# An antibody Fv against a Macrococcus IDEAL domain-containing protein

The starting design was an antibody Fv that sat across a helical surface of an IDEAL domain-containing protein from Macrococcus. All structures and binding outcomes described here were computed rather than measured.

Target sequence: MQQLNQNGLEMFIGNLNNLYIELLIEDAMRENQKREYQQLIEESLLNHNEQDFLLYTTALKKLEAI

Starting design: VH: EVQLQQSGTVLARPGTSVKMSCKASGYIFTSYLIHWVKQRPGQGLEWIGSINPGNGETNYKQKFKGKAKLTAVTSASTAYMEVNSLTNEDSAVYYCTRESFGEAFAYWGQGTLVTVSA VL: DIQMTQTTSSLSASLGDRVTIGCRASQDILKFLNWYQQKPDGAVRLLIYYASRLQSGVPSRFSGSGSGTHFSLTISNLEQEDIGTYFCHQYLLDPPTFGSGTKLEIK

Predicted complex (target, then binder):
């Protein structure tokens, strides 16, 4: 007889973790995008590029919503 | 599996209101915004607004302020939209959708058809 | 509001073809651009997000490219199930706005 109880429990735990893992992956990707725009904002300030500054700050604010 | 189940077709008379529902399952309801999108027959998609089910905060496209009202009931994992003072221009399919990854609308309800006629 | 223009409203192609659908933004939206497919029955699904990232469960024959104001969705090796209307969507500036759609039909 197969090890249905142990394999079934591992699959069940894996399914619950998939819901949480989705949230973690999305948060990590969003944080990485925020860091990229923070660097671009700093560069726009050093170069006195007002258009890029406004554009990149808009992008950062969009990623920070919620 | 993420699912958004919308309420059924509505036949309504001008000047009345309609309240439609969007029941969510398969994810943490309070962790993602719900957006609403209008599509008139043979036309493209138009964003109406969004709600944060966690705190009830809303954001509306200007033309829908006062026209549409978004609410959510966390205990039922259900978002609602009420459209008031119906006219023929409100005849449309209304979609709810959950954002992922910013405003990437990864999951869509099946749509609620609203037909307004005298 | 940011205008999203899809100049081709309707497109006919053959099975196995490679088709490209364009979308232009009225101002710079970086890569804050998504693509959706609406099937003839009205069902909508996300294909591409952040200009070029493929959504989970979407076949790899779909791809997106572009940034700034010019964007493209490419469907390689066209299949019967690809019939529908394709919309671009910008979400950098409120209100988020959609292109008018490109209807794809199979000859």
């Amino acid at each position: 007889m197969q090890q249905l109880n142990q394999n079934g429990l591992e699959m069940f735990i894996g399914n619950l973790n998939n819901l949480y893992i989705e949230l973690l992956i999305e948060d990590a990707m969003r944080e990485n995008q925020k860091r990229e725009y923070q660097q671009l904002i700093e560069e726009s300030l050093l170069n006195h590029n007002e258009q890029d500054f406004l554009l990149y700050t808009t992008a950062l604010k969009k990623l920070e919503a919620i | 599996e993420v699912q958004l189940q919308q309420s059924g077709t509505v036949l309504a008379r001008p000047g009345t209101s309609v309240k439609m529902s969007c029941k969510a399952s398969g994810y943490i309801f309070t962790s993602y915004l719900i957006h609403w999108v209008k599509q008139r027959p043979g036309q493209g998609l138009e964003w109406i607004g969004s709600i944060n089910p966690g705190n009830g905060e809303t954001n509306y496209k200007q033309k829908f302020k006062g026209k549409a009202k978004l609410t959510a009931v966390t205990s039922a994992s259900t978002a609602y939209m009420e459209v008031n003072s119906l006219t023929n221009e409100d005849s449309a399919v209304y979609y709810c959708t959950r954002e992922s990854f910013g405003e990437a609308f990864a999951y869509w309800g099946q749509g609620t058809l609203v037909t307004v006629s005298a | 509001d940011i205008q999203m223009t899809q100049t081709t409203s309707s497109l006919s192609a053959s099975l196995g073809d490679r088709v490209t659908i364009g979308c232009r933004a009225s101002q710079d939206i970086l890569k804050f651009l998504n693509w959706y497919q609406q099937k003839p029955d009205g069902a909508v699904r996300l294909l591409i997000y952040y200009a070029s990232r493929l959504q989970s469960g979407v076949p790899s024959r779909f791809s997106g490219s572009g940034s700034g104001t010019h964007f493209s969705l490419t469907i390689s090796n066209l299949e019967q199930e690809d019939i529908g209307t394709y919309f671009c969507h910008q979400y950098l500036l409120d209100p988020p706005t959609f292109g008018s759609g490109t209807k794809l039909e199979i000859k």

Numbering is sequential along each chain, and binder residues are marked heavy or light.

The heavy chain faced an acidic stretch of the target. Heavy R98 formed salt bridges with target E22 and E26, heavy Y32 and S100 hydrogen bonded to target E26, and heavy F101 lay against target E26 and M29. Light L30, F32 and L92 covered a more hydrophobic patch comprising target Y37, L55, Y56, T58, A59 and L63. Both chains reached target K62, which paired with heavy E103 and light D94.

## CDR-H3 and the surroundings of target K62

Applied to the starting design, heavy F101H was predicted to benefit binding. In this CDR-H3 position, histidine traded the phenylalanine's packing on target E26 and M29 for a hydrogen bond to that glutamate. Light R53 picked up target M29, while heavy Y32 lost its contacts with target L23 and E26. A ring able to donate a hydrogen bond plausibly suited the acidic surface, and this variant became the current lead.

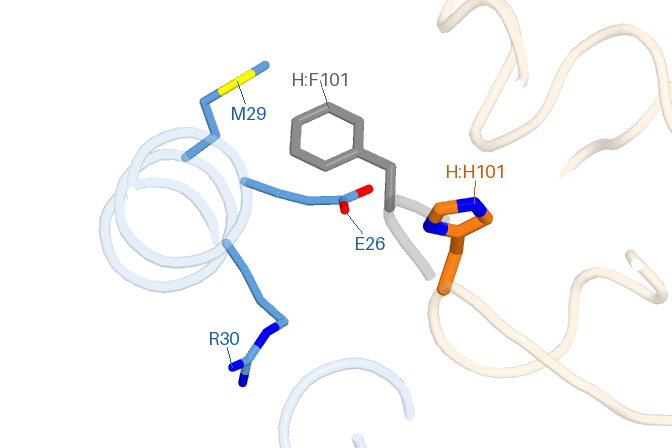
Heavy F101H beside target E26, M29 and R30, with the old side chain in gray, the new one in orange and target residues in blue. In every panel, a dashed line is a polar contact in that particular model; the text goes by what most predictions agree on, which may be fewer bonds.

Modeling suggested that light F32Y/Y91Q greatly loosened binding compared with the current lead. Light F32, in CDR-L1, had nestled among target Y37, A59, K62 and L63, and light Y91, in CDR-L3, had made a backbone hydrogen bond with target K62. The variant could not be placed reliably. An added hydroxyl may have fitted that largely nonpolar site poorly, but neither substitution was tested alone.

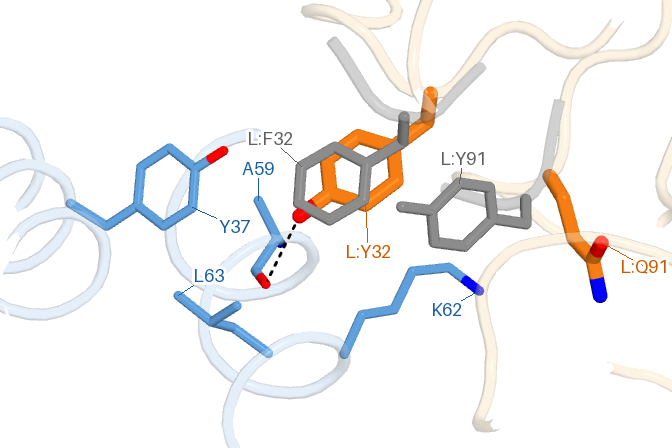
Light F32Y/Y91Q with target Y37, A59, K62 and L63.

What light Y91N/D94F produced was weaker predicted binding. Light N91 kept the backbone hydrogen bond with target K62, but light F94 gave up the aspartate's salt bridge and found no lasting contact. Heavy E103 also went from ion pairing with that lysine to simple packing, and heavy H101 lost its hydrogen bond to target E26. Leaving the lysine without acidic partners was a likely cost.

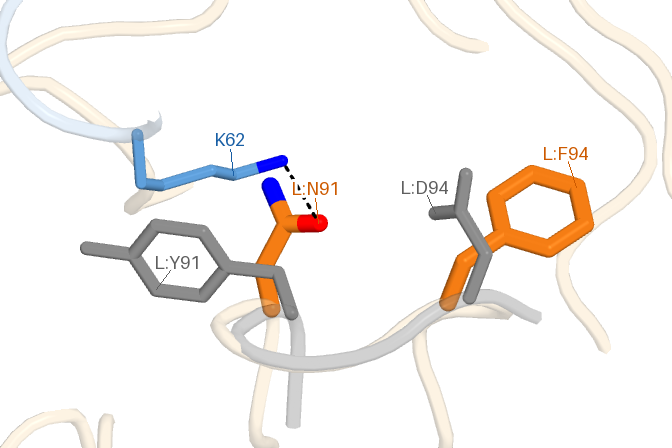
Light Y91N/D94F around target K62.

Binding after heavy G102L/E103M was predicted to be stronger. The CDR-H3 glycine had only grazed target I66, whereas leucine rested on target E26, M29 and R30. Methionine exchanged the salt bridge to target K62 for packing against target K62 and L63, leaving light D94 to balance the charge. Heavy R98 regained its salt bridge with target E22, and heavy H101 reached target L23 while its hydrogen bond with target E26 became a backbone one.

Long charged side chains have nonpolar stems, and covering these probably helped, although the credit belongs to the pair. Both substitutions were carried forward.

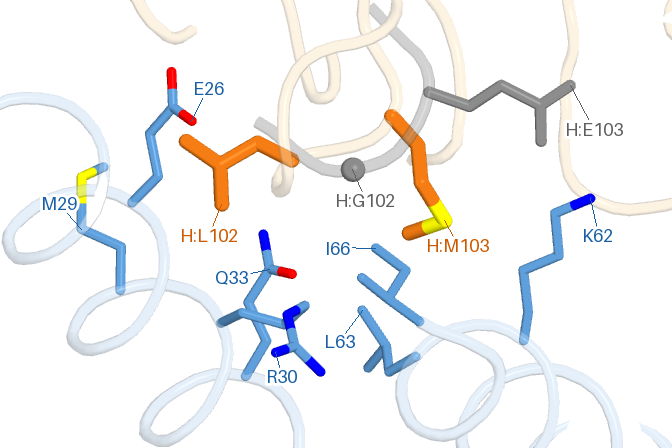
Heavy G102L/E103M, with the old binder laid onto the new pose, near target E26, M29, R30, K62 and L63.

Introducing heavy S31N with light D94N lowered the predicted affinity. The CDR-H1 substitution removed only a marginal contact with target L23, while the CDR-L3 one reduced the salt bridge with target K62 to a hydrogen bond. Heavy H101 also lost a backbone hydrogen bond that it made with target R30 in the current lead. With heavy E103 already gone, neutralizing the lysine's remaining acidic partner seemed the likelier cause.

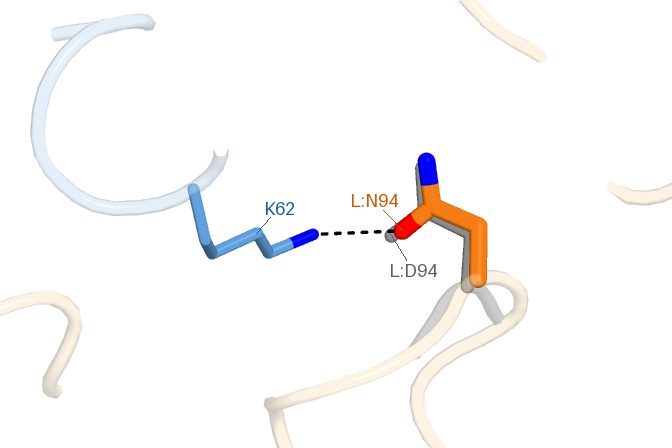
Light D94N next to target K62.

## CDR-H3 and the CDR1 loops

Applied to the current lead, heavy H101F/M103V was predicted to be detrimental to binding. Histidine had hydrogen bonded to target D27 and made backbone hydrogen bonds with target E26 and R30. Phenylalanine instead packed against target E26, M29, R30 and L63, apparently displacing heavy L102, which lost its contacts there. The shorter valine no longer held target K62 or L63, and new packing by heavy S31 and Y32 did not seem to compensate.

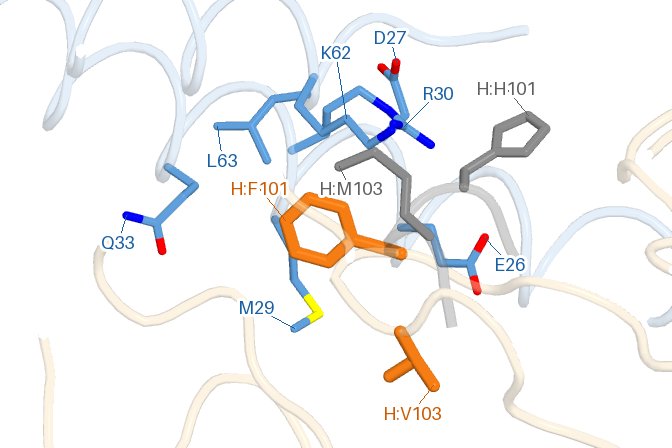
Heavy H101F/M103V among target E26, D27, M29, R30, K62 and L63.

The calculations suggested that heavy S100G with light L30Y loosened binding substantially. Heavy S100 had only brushed target E26, but light L30 had been seated against target Y37, L55 and Y56. Tyrosine may have been too bulky there, or glycine may have made CDR-H3 too flexible. No dependable pose emerged to distinguish these possibilities.

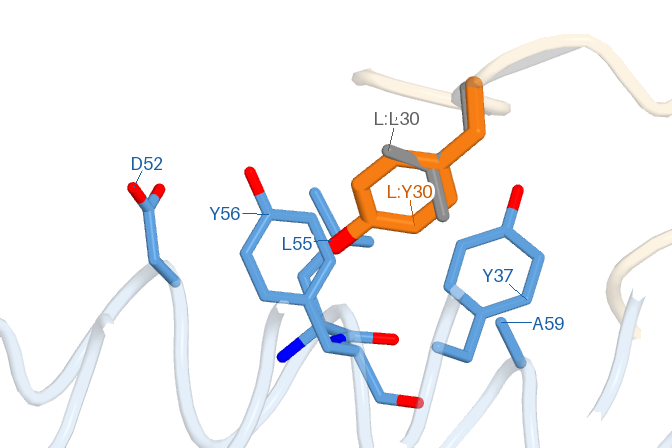
Light L30Y, with the variant laid onto the earlier design's pose, near target Y37, L55 and Y56.

What heavy G26N/H101F yielded was weaker computed binding. Heavy position 26, in CDR-H1, stayed at the fringe of target L19. Phenylalanine again gave up the histidine's hydrogen bonds and took over target E26, M29 and R30, while heavy L102 shifted to target L63. Heavy S31 and Y32 gained some packing. Because heavy M103 was intact this time, the result strengthened the inference that the phenylalanine and leucine competed for the same surface.

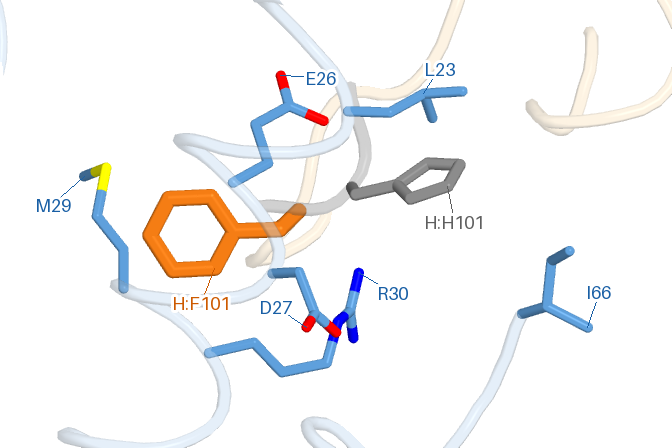
Heavy H101F with target L23, E26, D27, M29 and R30.

## Around CDR-L2 and CDR-H1

Binding after light Y49D/Y91F was predicted to be about the same. The framework tyrosine at light 49 had scarcely reached target M29, and aspartate made no persistent contact. Light F91 packed against target K62 in place of the backbone hydrogen bond. The tyrosine hydroxyl at light 91 therefore looked dispensable, but the current lead was kept.

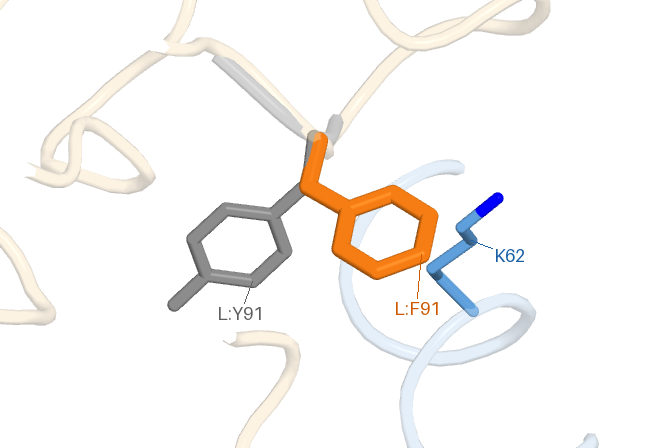
Light Y91F beside target K62.

Introducing light Y49H/R53I raised the predicted affinity. Light H49 lost the tyrosine's faint contact with target M29, while light I53, in CDR-L2, lay against that methionine as arginine had. Heavy H101 added packing on target E26. Isoleucine may have been a better partner for a nonpolar side chain, though the small contact changes did not fully explain the gain or assign it to either substitution. The pair joined the current lead.

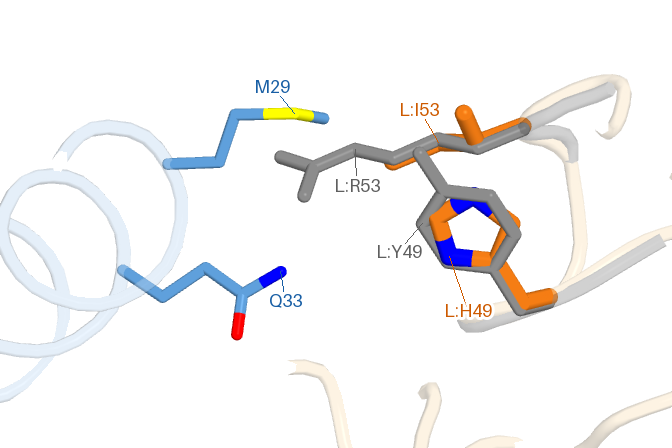
Light Y49H/R53I near target M29 and Q33.

Applied to this new lead, heavy Y32R/G54S was predicted to harm binding. Heavy Y32 had by then settled back against target L23, and arginine only skimmed target L23 and E26, forming no salt bridge despite the nearby acid. Heavy position 54, in CDR-H2, had no stable contact before or after. Heavy H101 lost its backbone hydrogen bond with target R30 and light I53 left target M29, suggesting a disturbance beyond the substituted sites.

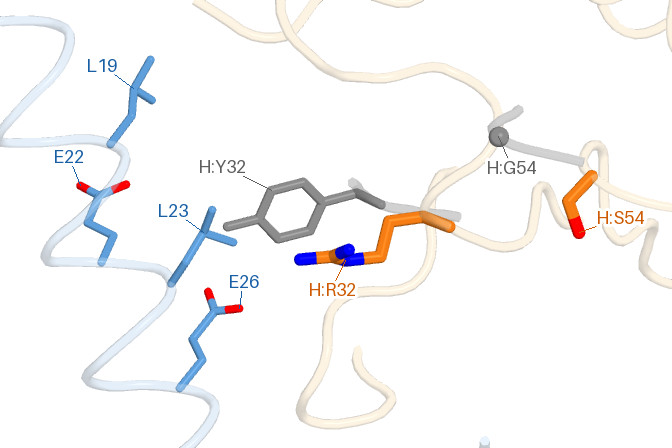
Heavy Y32R/G54S with target L19, E22, L23 and E26.

The modeled complex suggested that heavy I28V with light Y50D made binding far looser than in the current lead. Neither side chain at heavy 28, in CDR-H1, engaged the target steadily. Light Y50, in CDR-L2, had leaned on target Q33 and hydrogen bonded to target Y37, whereas aspartate hardly reached the glutamine.

Heavy H101 also lost its bonds with target D27 and R30, and heavy L102 lost target M29, although heavy M103 gained target I66. Removing the tyrosine was the more plausible cause, since a short, charged side chain supplies neither its reach nor its flat surface.

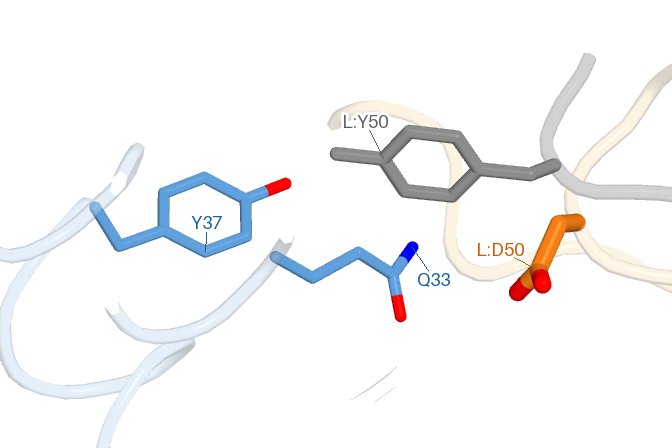
Light Y50D facing target Q33 and Y37.

## The target E26 region and CDR-L3

What heavy S100N/H101F produced was essentially unaltered predicted binding, so the current lead stayed. Asparagine packed against target E26, which serine had only brushed. Phenylalanine retained packing and a backbone hydrogen bond with that glutamate but lost target L23, D27 and R30. Here heavy L102 kept its contacts, which may explain why phenylalanine was tolerated, and the asparagine may also have compensated.

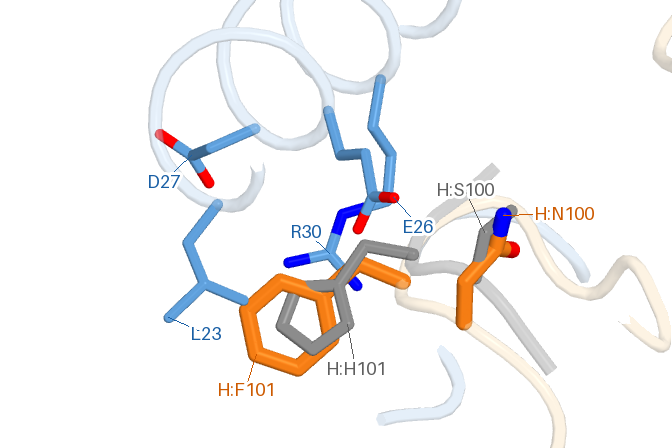
Heavy S100N/H101F alongside target L23, E26, D27 and R30.

Binding after heavy Y32L was computed to be about the same, and the substitution was not kept. Leucine lost the tyrosine's packing on target L23 without replacing it. That contact therefore seemed to contribute little, and its loss alone probably did not explain the heavy Y32R/G54S result.

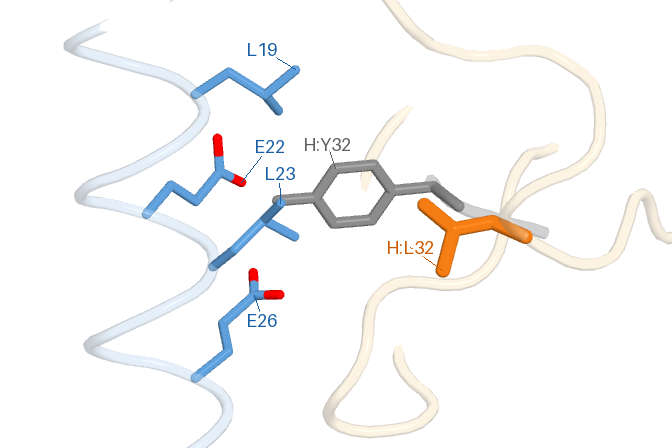
Heavy Y32L near target L19, E22, L23 and E26.

Introducing light L92H sharply lowered the predicted affinity. This CDR-L3 leucine had covered target T58 and A59, and the histidine variant gave no trustworthy pose. As the only substitution, it accounted for the drop, presumably because a polar ring fitted those small side chains less well than an aliphatic group.

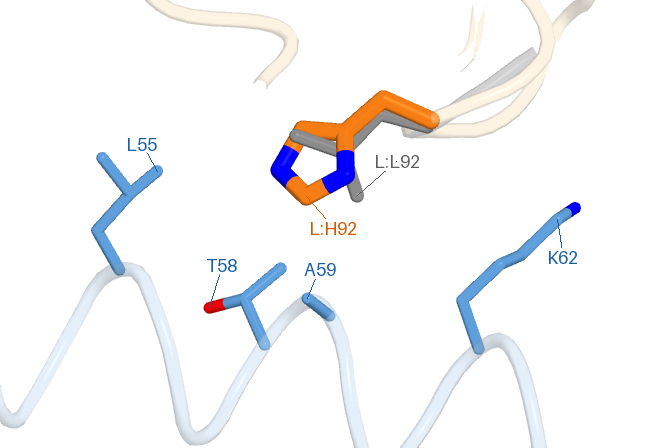
Light L92H, with the variant laid onto the earlier design's pose, near target L55, T58, A59 and K62.

## The whole interface

The best design overall combined heavy F101H/G102L/E103M with light Y49H/R53I. It was predicted to bind far better than the starting design, with moderate confidence in the modeled interface.

Final design: VH: EVQLQQSGTVLARPGTSVKMSCKASGYIFTSYLIHWVKQRPGQGLEWIGSINPGNGETNYKQKFKGKAKLTAVTSASTAYMEVNSLTNEDSAVYYCTRESHLMAFAYWGQGTLVTVSA VL: DIQMTQTTSSLSASLGDRVTIGCRASQDILKFLNWYQQKPDGAVRLLIHYASILQSGVPSRFSGSGSGTHFSLTISNLEQEDIGTYFCHQYLLDPPTFGSGTKLEIK

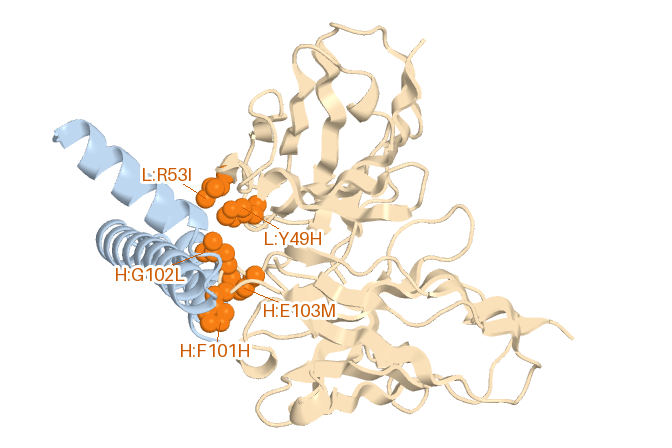
The whole final complex, with the target in pale blue, the binder in pale orange and side chains that differ from the start as orange spheres.

Against this target, the predictions favored a CDR-H3 that combined hydrogen bonding with nonpolar packing. That meant histidine at heavy 101 for target E26, D27 and R30, leucine at heavy 102 over target M29 and its neighbors, and a long, flexible methionine at heavy 103 against target K62 and L63. They also favored keeping an acid at light 94 for target K62. Heavy R98 paired with target E22 but was never varied.

On the light chain, they favored leucines at 30 and 92 and phenylalanine at 32 over the hydrophobic patch, tyrosine at 50 for target Q33 and Y37, and isoleucine at 53 together with histidine at 49. Among these, only light 92 was tested alone. Heavy 32 tolerated leucine, and light 91 tolerated phenylalanine within a pair.

The predictions argued against adding polarity or bulk over the hydrophobic patch, replacing light Y50 with a short acid, leaving target K62 without a countercharge, or letting heavy 101 crowd heavy L102 off its site.